Student: The target is an HTH araC/xylS-type domain-containing protein from Streptomyces minutiscleroticus, possibly just one domain of it: MHELHADLSRPWTVDELPRKAGMSRSAFAALFKERTGETPLGYLTAWRMYRAKVLLRDTPLSVQEIAVRVGYDTGTALSRAFSKKEGVSPGAWRNLTHETTRRSSA

The starting binder is a nanobody: QVQLVESGGGLVQAGGSLRLSCAASGYTYRIFAMGWFRQAPGKEREGVAAMVTFDGFELYADSVKGRFTISRDKGKNTVYLQMDSLKPEDTATYYCAAELAGPGDSLDEHWGQGTQVTVSS

Computed backbone of the complex, before any changes:
Amino acid sequence: MHELHADLSRPWTVDELPRKAGMSRSAFAALFKERTGETPLGYLTAWRMYRAKVLLRDTPLSVQEIAVRVGYDTGTALSRAFSKKEGVSPGAWRNLTHETTRRSSA
Amino acid sequence: QVQLVESGGGLVQAGGSLRLSCAASGYTYRIFAMGWFRQAPGKEREGVAAMVTFDGFELYADSVKGRFTISRDKGKNTVYLQMDSLKPEDTATYYCAAELAGPGDSLDEHWGQGTQVTVSS
Repeated sequence: MHELHADLSRPWTVDELPRKAGMSRSAFAALFKERTGETPLGYLTAWRMYRAKVLLRDTPLSVQEIAVRVGYDTGTALSRAFSKKEGVSPGAWRNLTHETTRRSSA
Repeated sequence: QVQLVESGGGLVQAGGSLRLSCAASGYTYRIFAMGWFRQAPGKEREGVAAMVTFDGFELYADSVKGRFTISRDKGKNTVYLQMDSLKPEDTATYYCAAELAGPGDSLDEHWGQGTQVTVSS
């Protein structure tokens, strides 16, 4: 019964060793931007939206259920991020996807 | 608290190979990315290779593409750098780094102590 709690809320410090003059504080940011054109957080957000779209397309899960699965606290938080990224709400996106898959009925 | 321990550095002749490893320990969960950076004396640190842990996406500097391969043992939070066709220009201190996804949208970088790689001509 003693598996370590995953304390995801625990604050992390930026005072890490070794720290030397001239070292970049954001070394991953430079590499990500150079190779992908995105920040690390931007990459993470894009991955979460991709997962959300798969779940919206392939499952009947509610927006709130999807939010938790992809790493948001609430459906409102997912909807805000999704609408900012995709231009439409998750529910609207789901409906458009289902209209596209009806093409076989023609 | 978080510790990254590099191993596998050493002296090798040009054309040779080395494999670096980096073991993460302490309180590390939700590691977003792990990677390798290097710094030669008198030069700025540069990124070499990185892997995003949740999808396996690999990033490489142009100078090492086709020669270096990053890989991961997710059961042990260990990342590896296979370095083939080594050149004297690859001589540097190689650092392992990890990017952790913390609460509040923070990403925190942690660094190892470094391991020396020397490639003789």

Numbering each chain sequentially, how does it sit?

Tutor: Every structure and outcome here is a model's prediction, and none is a measurement. The nanobody lies against a mostly helical face. Its A33, F37, A50, A97, E99 and E109 surround target F28. Binder F32, in CDR1, touches the target's own F32, P40, Y43 and L44, while CDR2 reaches from target L31 to W47.

Student: The first mutant has F54->T and D108->G. In CDR2, F54 rests on target L44 and W47; in CDR3, D108 has no steady partner. What do these swaps do to affinity?

Tutor: They are predicted to lower it sharply, and no reliable pose emerges. Losing the ring may matter, but the paired swaps can't be separated. The starting design stays.

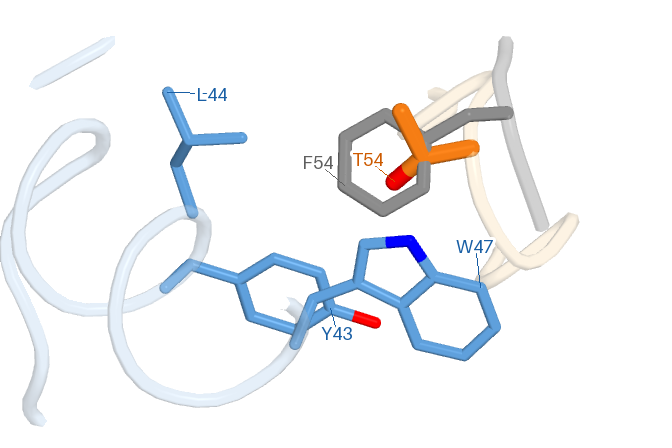
F54->T, with the mutant laid onto the earlier pose near target Y43, L44 and W47, showing the old side chain gray, the new one orange and target residues blue. Here and below, any dashes link polar atoms that lie close in one sampled model; the description keeps to bonds found in a majority of the models.

Student: E99, in CDR3, lies against target F28. Would E99->L mature affinity?

Tutor: Yes, by a large predicted margin, making this the best design so far. L99 touches target F28 and P40, and leucine probably suits that nonpolar patch better than a charge does. The pose shifts, the backbones of binder G102 and G104 hydrogen-bond to target R48, and binder P103 meets target D73.

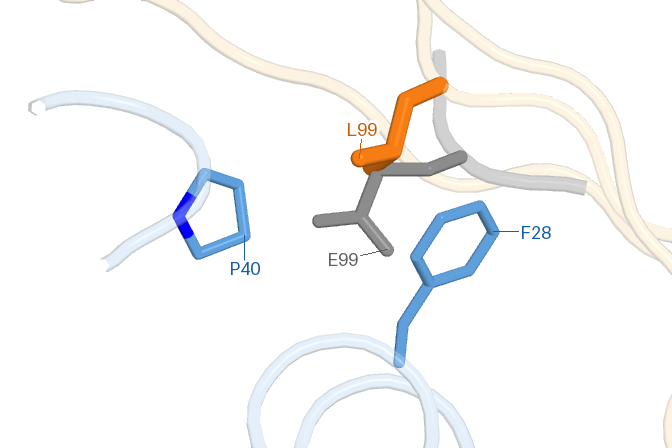
E99->L beside target F28 and P40.

Student: Building on that, take F32->I with D105->N. Binder F32 touches target F32, P40, Y43 and L44, and D105, in CDR3, touches target L41. What would you anticipate for binding?

Tutor: A predicted decline, so both are dropped. I32 keeps only target L44, while N105 still meets L41. The pose moves, and CDR3 loses target R48 and D73. Isoleucine may be too small to span the ring's patch, though either swap could be responsible.

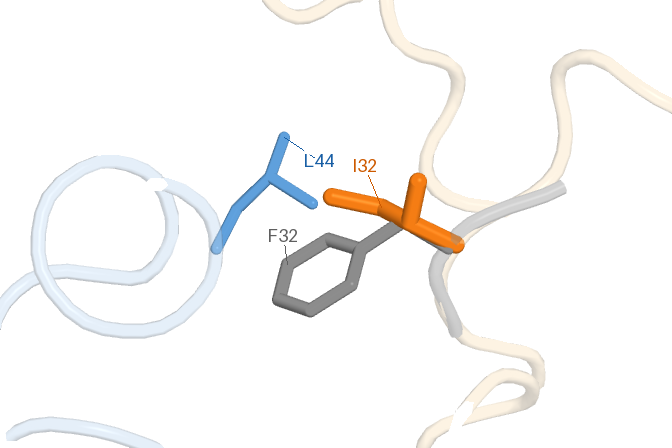
F32->I near target L44, with the old binder laid onto the new pose.

Student: L107, in CDR3, sits on target P40 and L41. Would L107->K be worth keeping?

Tutor: No, modelled binding falls steeply. K107 only grazes target S26. In the shifted pose, binder E109 gains a hydrogen bond to S26, but CDR3 lets go of target R48 and D73. A charged side chain seems a poor fit for the hydrophobic spot leucine covers.

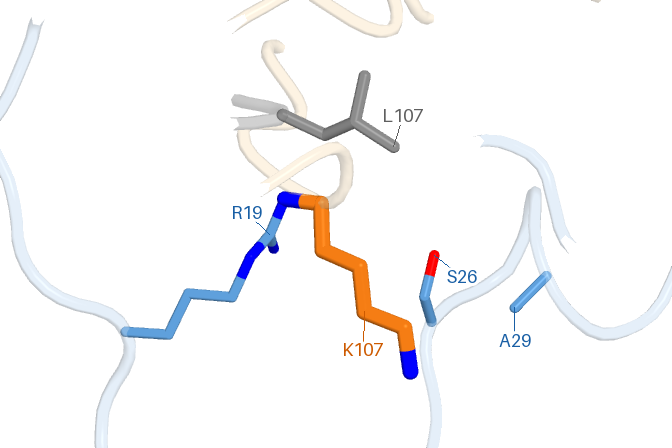
L107->K with target R19, S26 and A29, the old binder laid onto the new pose.

Student: P103, in CDR3, leans on target D73. Does P103->N compromise binding?

Tutor: Yes, in the prediction, so proline stays. The pose shifts, yet N103 still touches D73 and even hydrogen-bonds to its backbone. The contacts don't explain the loss; perhaps proline's rigidity helps shape the loop.

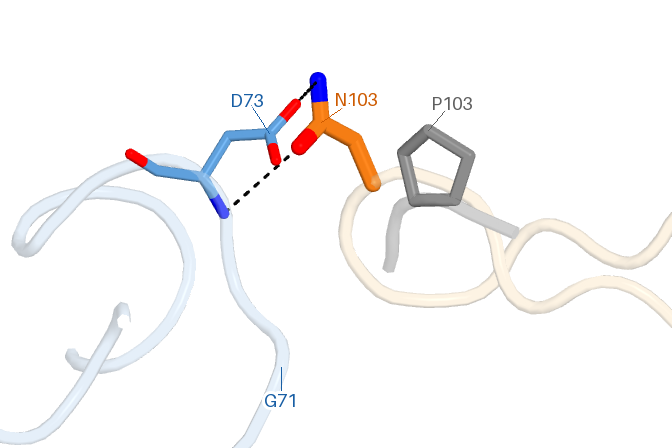
P103->N near target G71 and D73.

Student: Now F32->M with G104->E. Binder F32 has its patch of target F32, P40, Y43 and L44, and the G104 backbone hydrogen-bonds to target R48 and G71. What happens to affinity?

Tutor: Computed affinity drops, and neither swap is kept. M32 retains only target F32 and L44. E104 keeps the backbone bonds and adds one to the backbone of target D73, but sets two negative charges close together. As the pose moves, binder F57 leaves target Y43 and binder D105 leaves L41. Thinner packing, repulsion or both could be the cause.

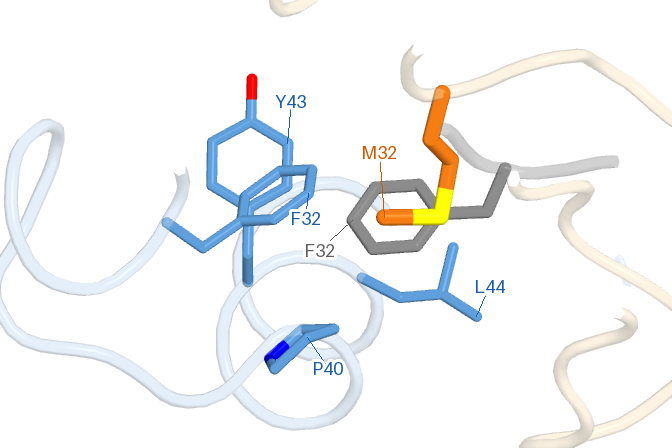
F32->M among target F32, P40, Y43 and L44.

Student: In CDR2, V52 touches target F32 and Y43, and D55 hydrogen-bonds to that Y43. Would V52->L with D55->L count as affinity maturation?

Tutor: No, they erode predicted affinity badly, so we leave them out. L52 keeps valine's partners, but L55 cannot make the hydrogen bond and merely brushes target W47. Target L44 loses binder F54 and gains binder L107. The missing bond and the added bulk are both suspects.

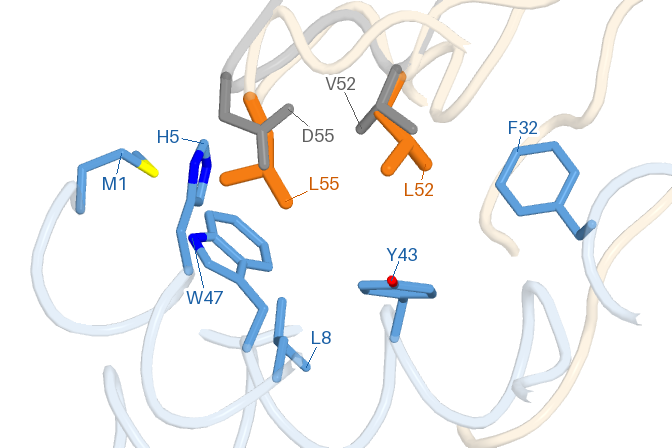
D55->L and V52->L with target M1, H5, L8, F32, Y43 and W47, the old binder laid onto the new pose.

Student: What would you expect from V52->Y alone, at that same site against target F32 and Y43?

Tutor: A large decline in modelled binding, so valine stays. Y52 touches the same pair, but the pose shifts. Although binder A50 reaches target F32, binder F32, F54 and F57 lose target F32, L44 and Y43, respectively. The site appears to have little spare room, which also fits the leucine mutant.

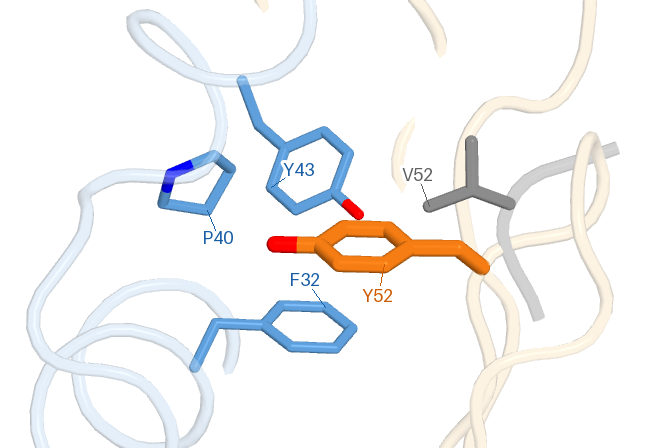
V52->Y among target F32, P40 and Y43.

Student: F57, in CDR2, covers target T36 and Y43, and the G102 backbone in CDR3 bonds to target R48. Are F57->L and G102->L worth adopting?

Tutor: Yes, predicted binding improves, and this becomes the best design so far. L57 keeps target Y43, and L102 keeps the backbone bond. Binder R45, D55 and L59 gain packing against target A27, Y43 and T36, respectively, while binder D105 loses L41 and E109 loses F28. The interface may settle more snugly, but neither swap can be credited alone.

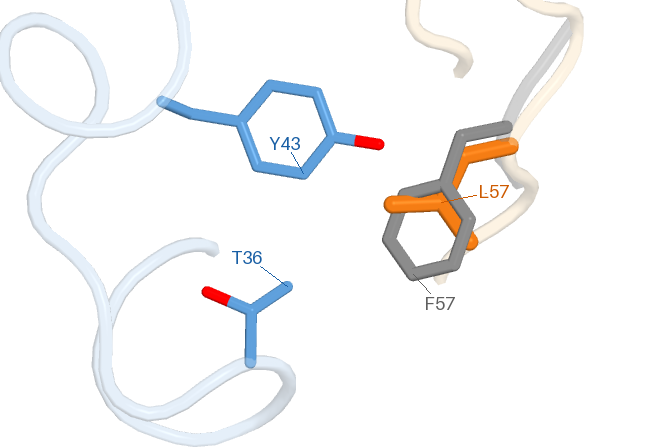
F57->L beside target T36 and Y43.

Student: With those in place, F54 still rests on target L44 and W47. Does F54->S compromise binding?

Tutor: Yes, the model has it weakening, so serine is dropped. S54 touches only target W47. A small polar side chain probably covers too little of this hydrophobic surface.

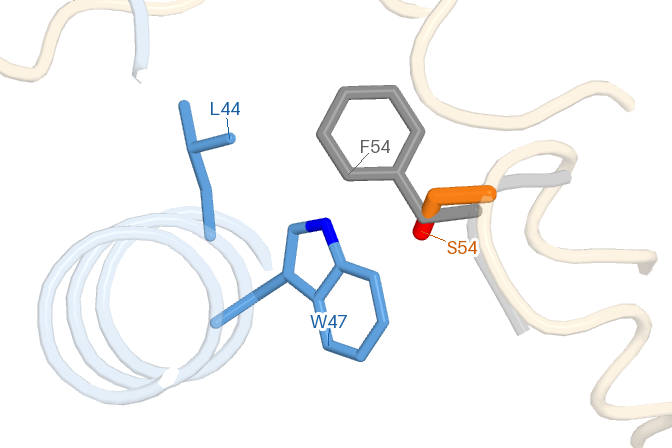
F54->S near target L44 and W47.

Student: Take F54->H, again at target L44 and W47, with S106->R in CDR3, where serine just skims target L41 and L44. What does the pair do to affinity?

Tutor: It raises predicted affinity, giving us the best design so far. H54 lies against target Y43 and W47, and R106 lightly brushes L41, L44 and R48. The pose shifts: binder E109 regains target F28, binder A33, R45 and D55 lose some packing, and binder D62 nears the like-charged target E34. Histidine's flat ring may suit its two aromatic neighbours, though arginine could contribute too.

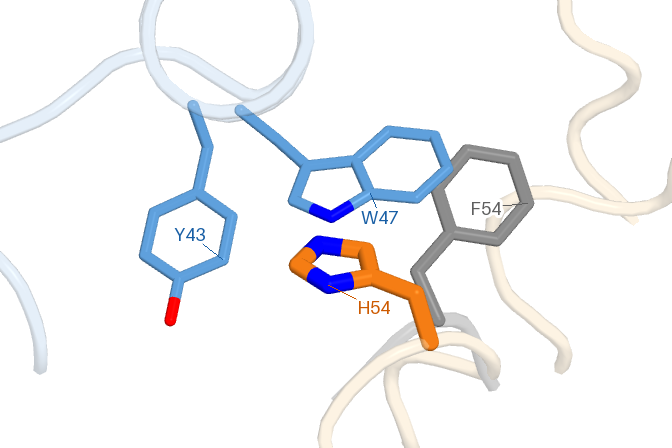
F54->H beside target Y43 and W47, with the old binder laid onto the new pose.

Student: From there, consider H54->P and E109->D. H54 touches target Y43 and W47. E109, in CDR3, lies on target S26 and F28 and hydrogen-bonds to S26 and the A27 backbone. Would these mature affinity?

Tutor: No, computed affinity slips, so both are discarded. P54 keeps only target W47, and D109 bonds to target S24 instead of its old partners. With the pose altered, binder F32 loses target P40. The lost aromatic ring and the shorter acid could each cost something.

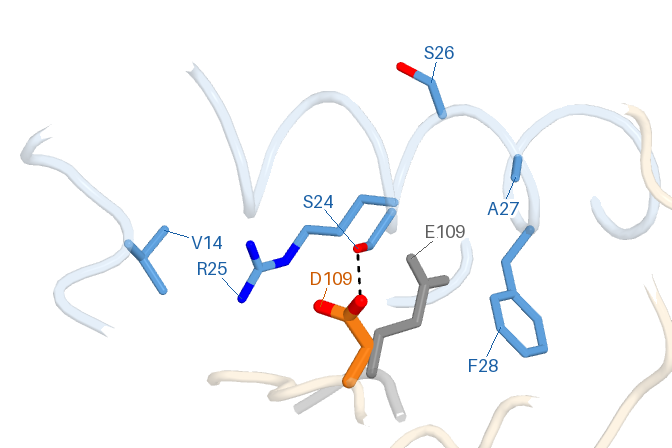
E109->D with target V14, S24, R25, S26, A27 and F28.

Student: In the best design so far, D105 packs against target L41, T45 and Y72, hydrogen-bonds to the last two, and forms a salt bridge with target R48. What outcome would you anticipate for D105->I?

Tutor: Weaker predicted binding, so aspartate stays. I105 keeps only target L41, and the pose shifts, bringing binder W111 onto target M23. Isoleucine can make neither the hydrogen bonds nor the salt bridge, which likely explains the loss.

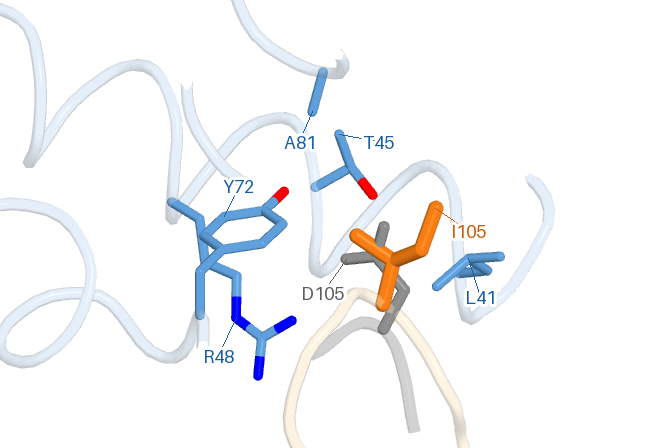
D105->I with target L41, T45, R48, Y72 and A81.

Student: L99 now sits on target F28. Would L99->F be worth keeping?

Tutor: Not especially; modelled binding barely changes, and leucine remains. F99 also touches F28, but binder A50, A97 and E109 lose it as the pose moves, while binder W111 finds target S24. The larger ring seems to displace other contacts for no net gain.

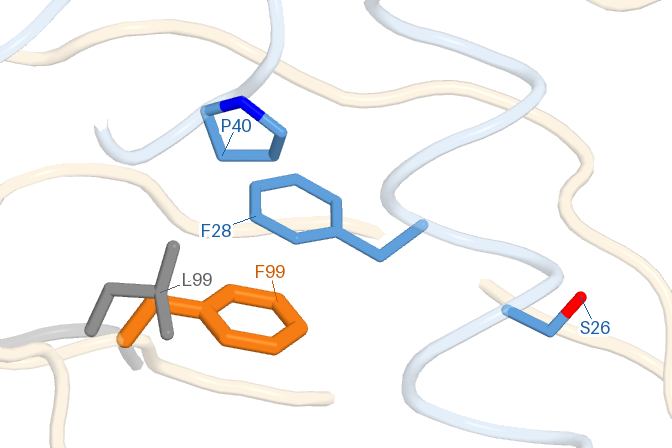
L99->F with target S26, F28 and P40.

Student: Does H54->I, where histidine meets target Y43 and W47, compromise binding?

Tutor: Yes, the prediction is weaker, so histidine stays. I54 touches only target W47. The pose shifts, with binder D55 gaining packing on target Y43, L99 gaining P40 and E109 losing F28. Given serine's result too, an aromatic ring probably matters more here than hydrophobicity alone.

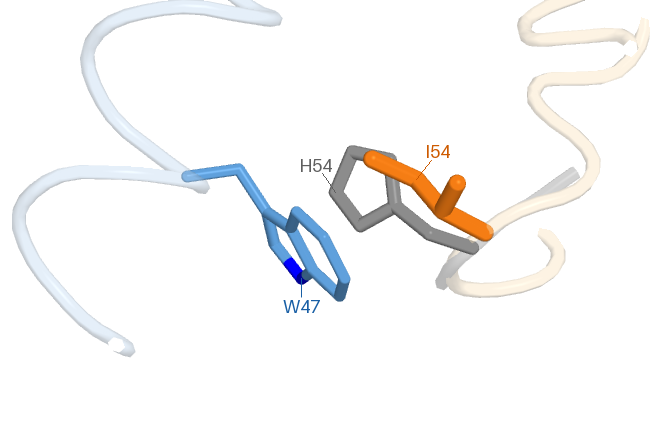
H54->I near target W47, with the old binder laid onto the new pose.

Student: The G104 backbone bonds to target R48 and G71, and R106 grazes target L41, L44 and R48. What do G104->T and R106->F do to affinity?

Tutor: They leave it about the same in the model, and aren't carried forward. T104 keeps only the R48 bond, and F106 just brushes L41. Binder P103 gains a backbone bond with target D73 and L99 reaches P40, while binder D105 loses its bond to T45. The gains and losses may cancel.

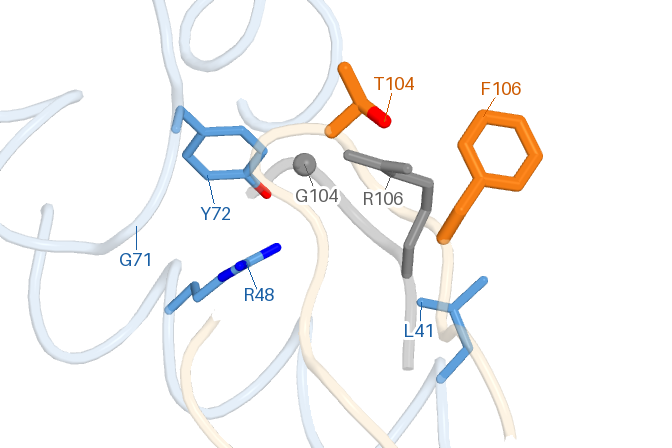
R106->F and G104->T near target L41, R48, G71 and Y72.

Student: D105 still engages target L41, T45, R48 and Y72. Would D105->Y be an affinity-maturing change?

Tutor: No, it erodes predicted affinity and is dropped. Like isoleucine, tyrosine keeps only target L41. Its hydroxyl apparently can't stand in for a compact, charged carboxylate.

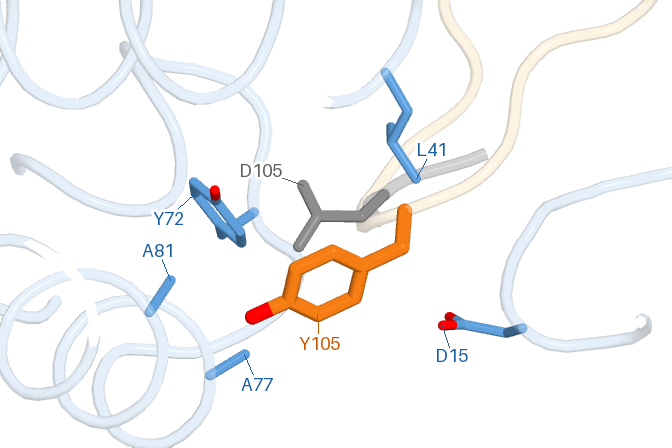
D105->Y with target D15, L41, Y72, A77 and A81, the old binder laid onto the new pose.

Student: Which design comes out best overall?

Tutor: The one carrying E99->L, F57->L, G102->L, F54->H and S106->R. It has a confidently modelled interface and is predicted to bind far better than the start: QVQLVESGGGLVQAGGSLRLSCAASGYTYRIFAMGWFRQAPGKEREGVAAMVTHDGLELYADSVKGRFTISRDKGKNTVYLQMDSLKPEDTATYYCAALLALPGDRLDEHWGQGTQVTVSS

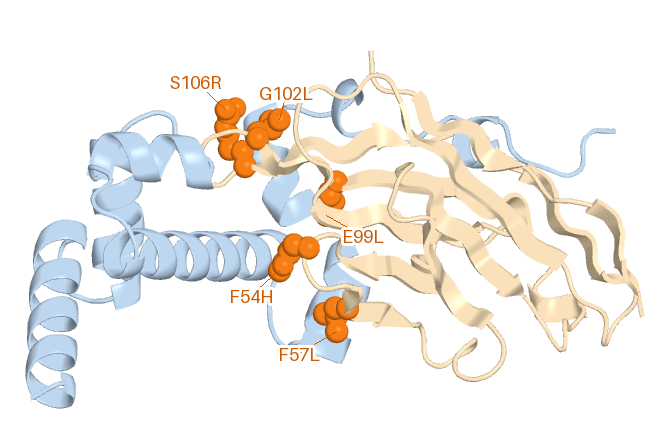
The whole final complex, with the target pale blue, the binder pale orange and side chains that differ from the start as orange spheres.

Student: So what does this target want from a binder?

Tutor: The predictions favor nonpolar cover for its hydrophobic face. On the binder, that means leucine or phenylalanine at 99 against target F28, leucine at 107 over P40, L41 and L44, and a small valine at 52 against F32 and Y43. They favor an aromatic ring at binder 54 beside target W47 and, on evidence only from paired swaps, phenylalanine at 32.

Around that core, they favor aspartate at binder 105 for target T45, R48 and Y72, with proline at 103 in a loop whose backbone bonds to R48. Binder D55 and E109 hydrogen-bond to target Y43 and S26, though neither is changed on its own. The things to avoid are glutamate at binder 99, lysine at 107, bulk at 52, a nonaromatic side chain at 54, and trading the charge at 105 for a larger, neutral side chain.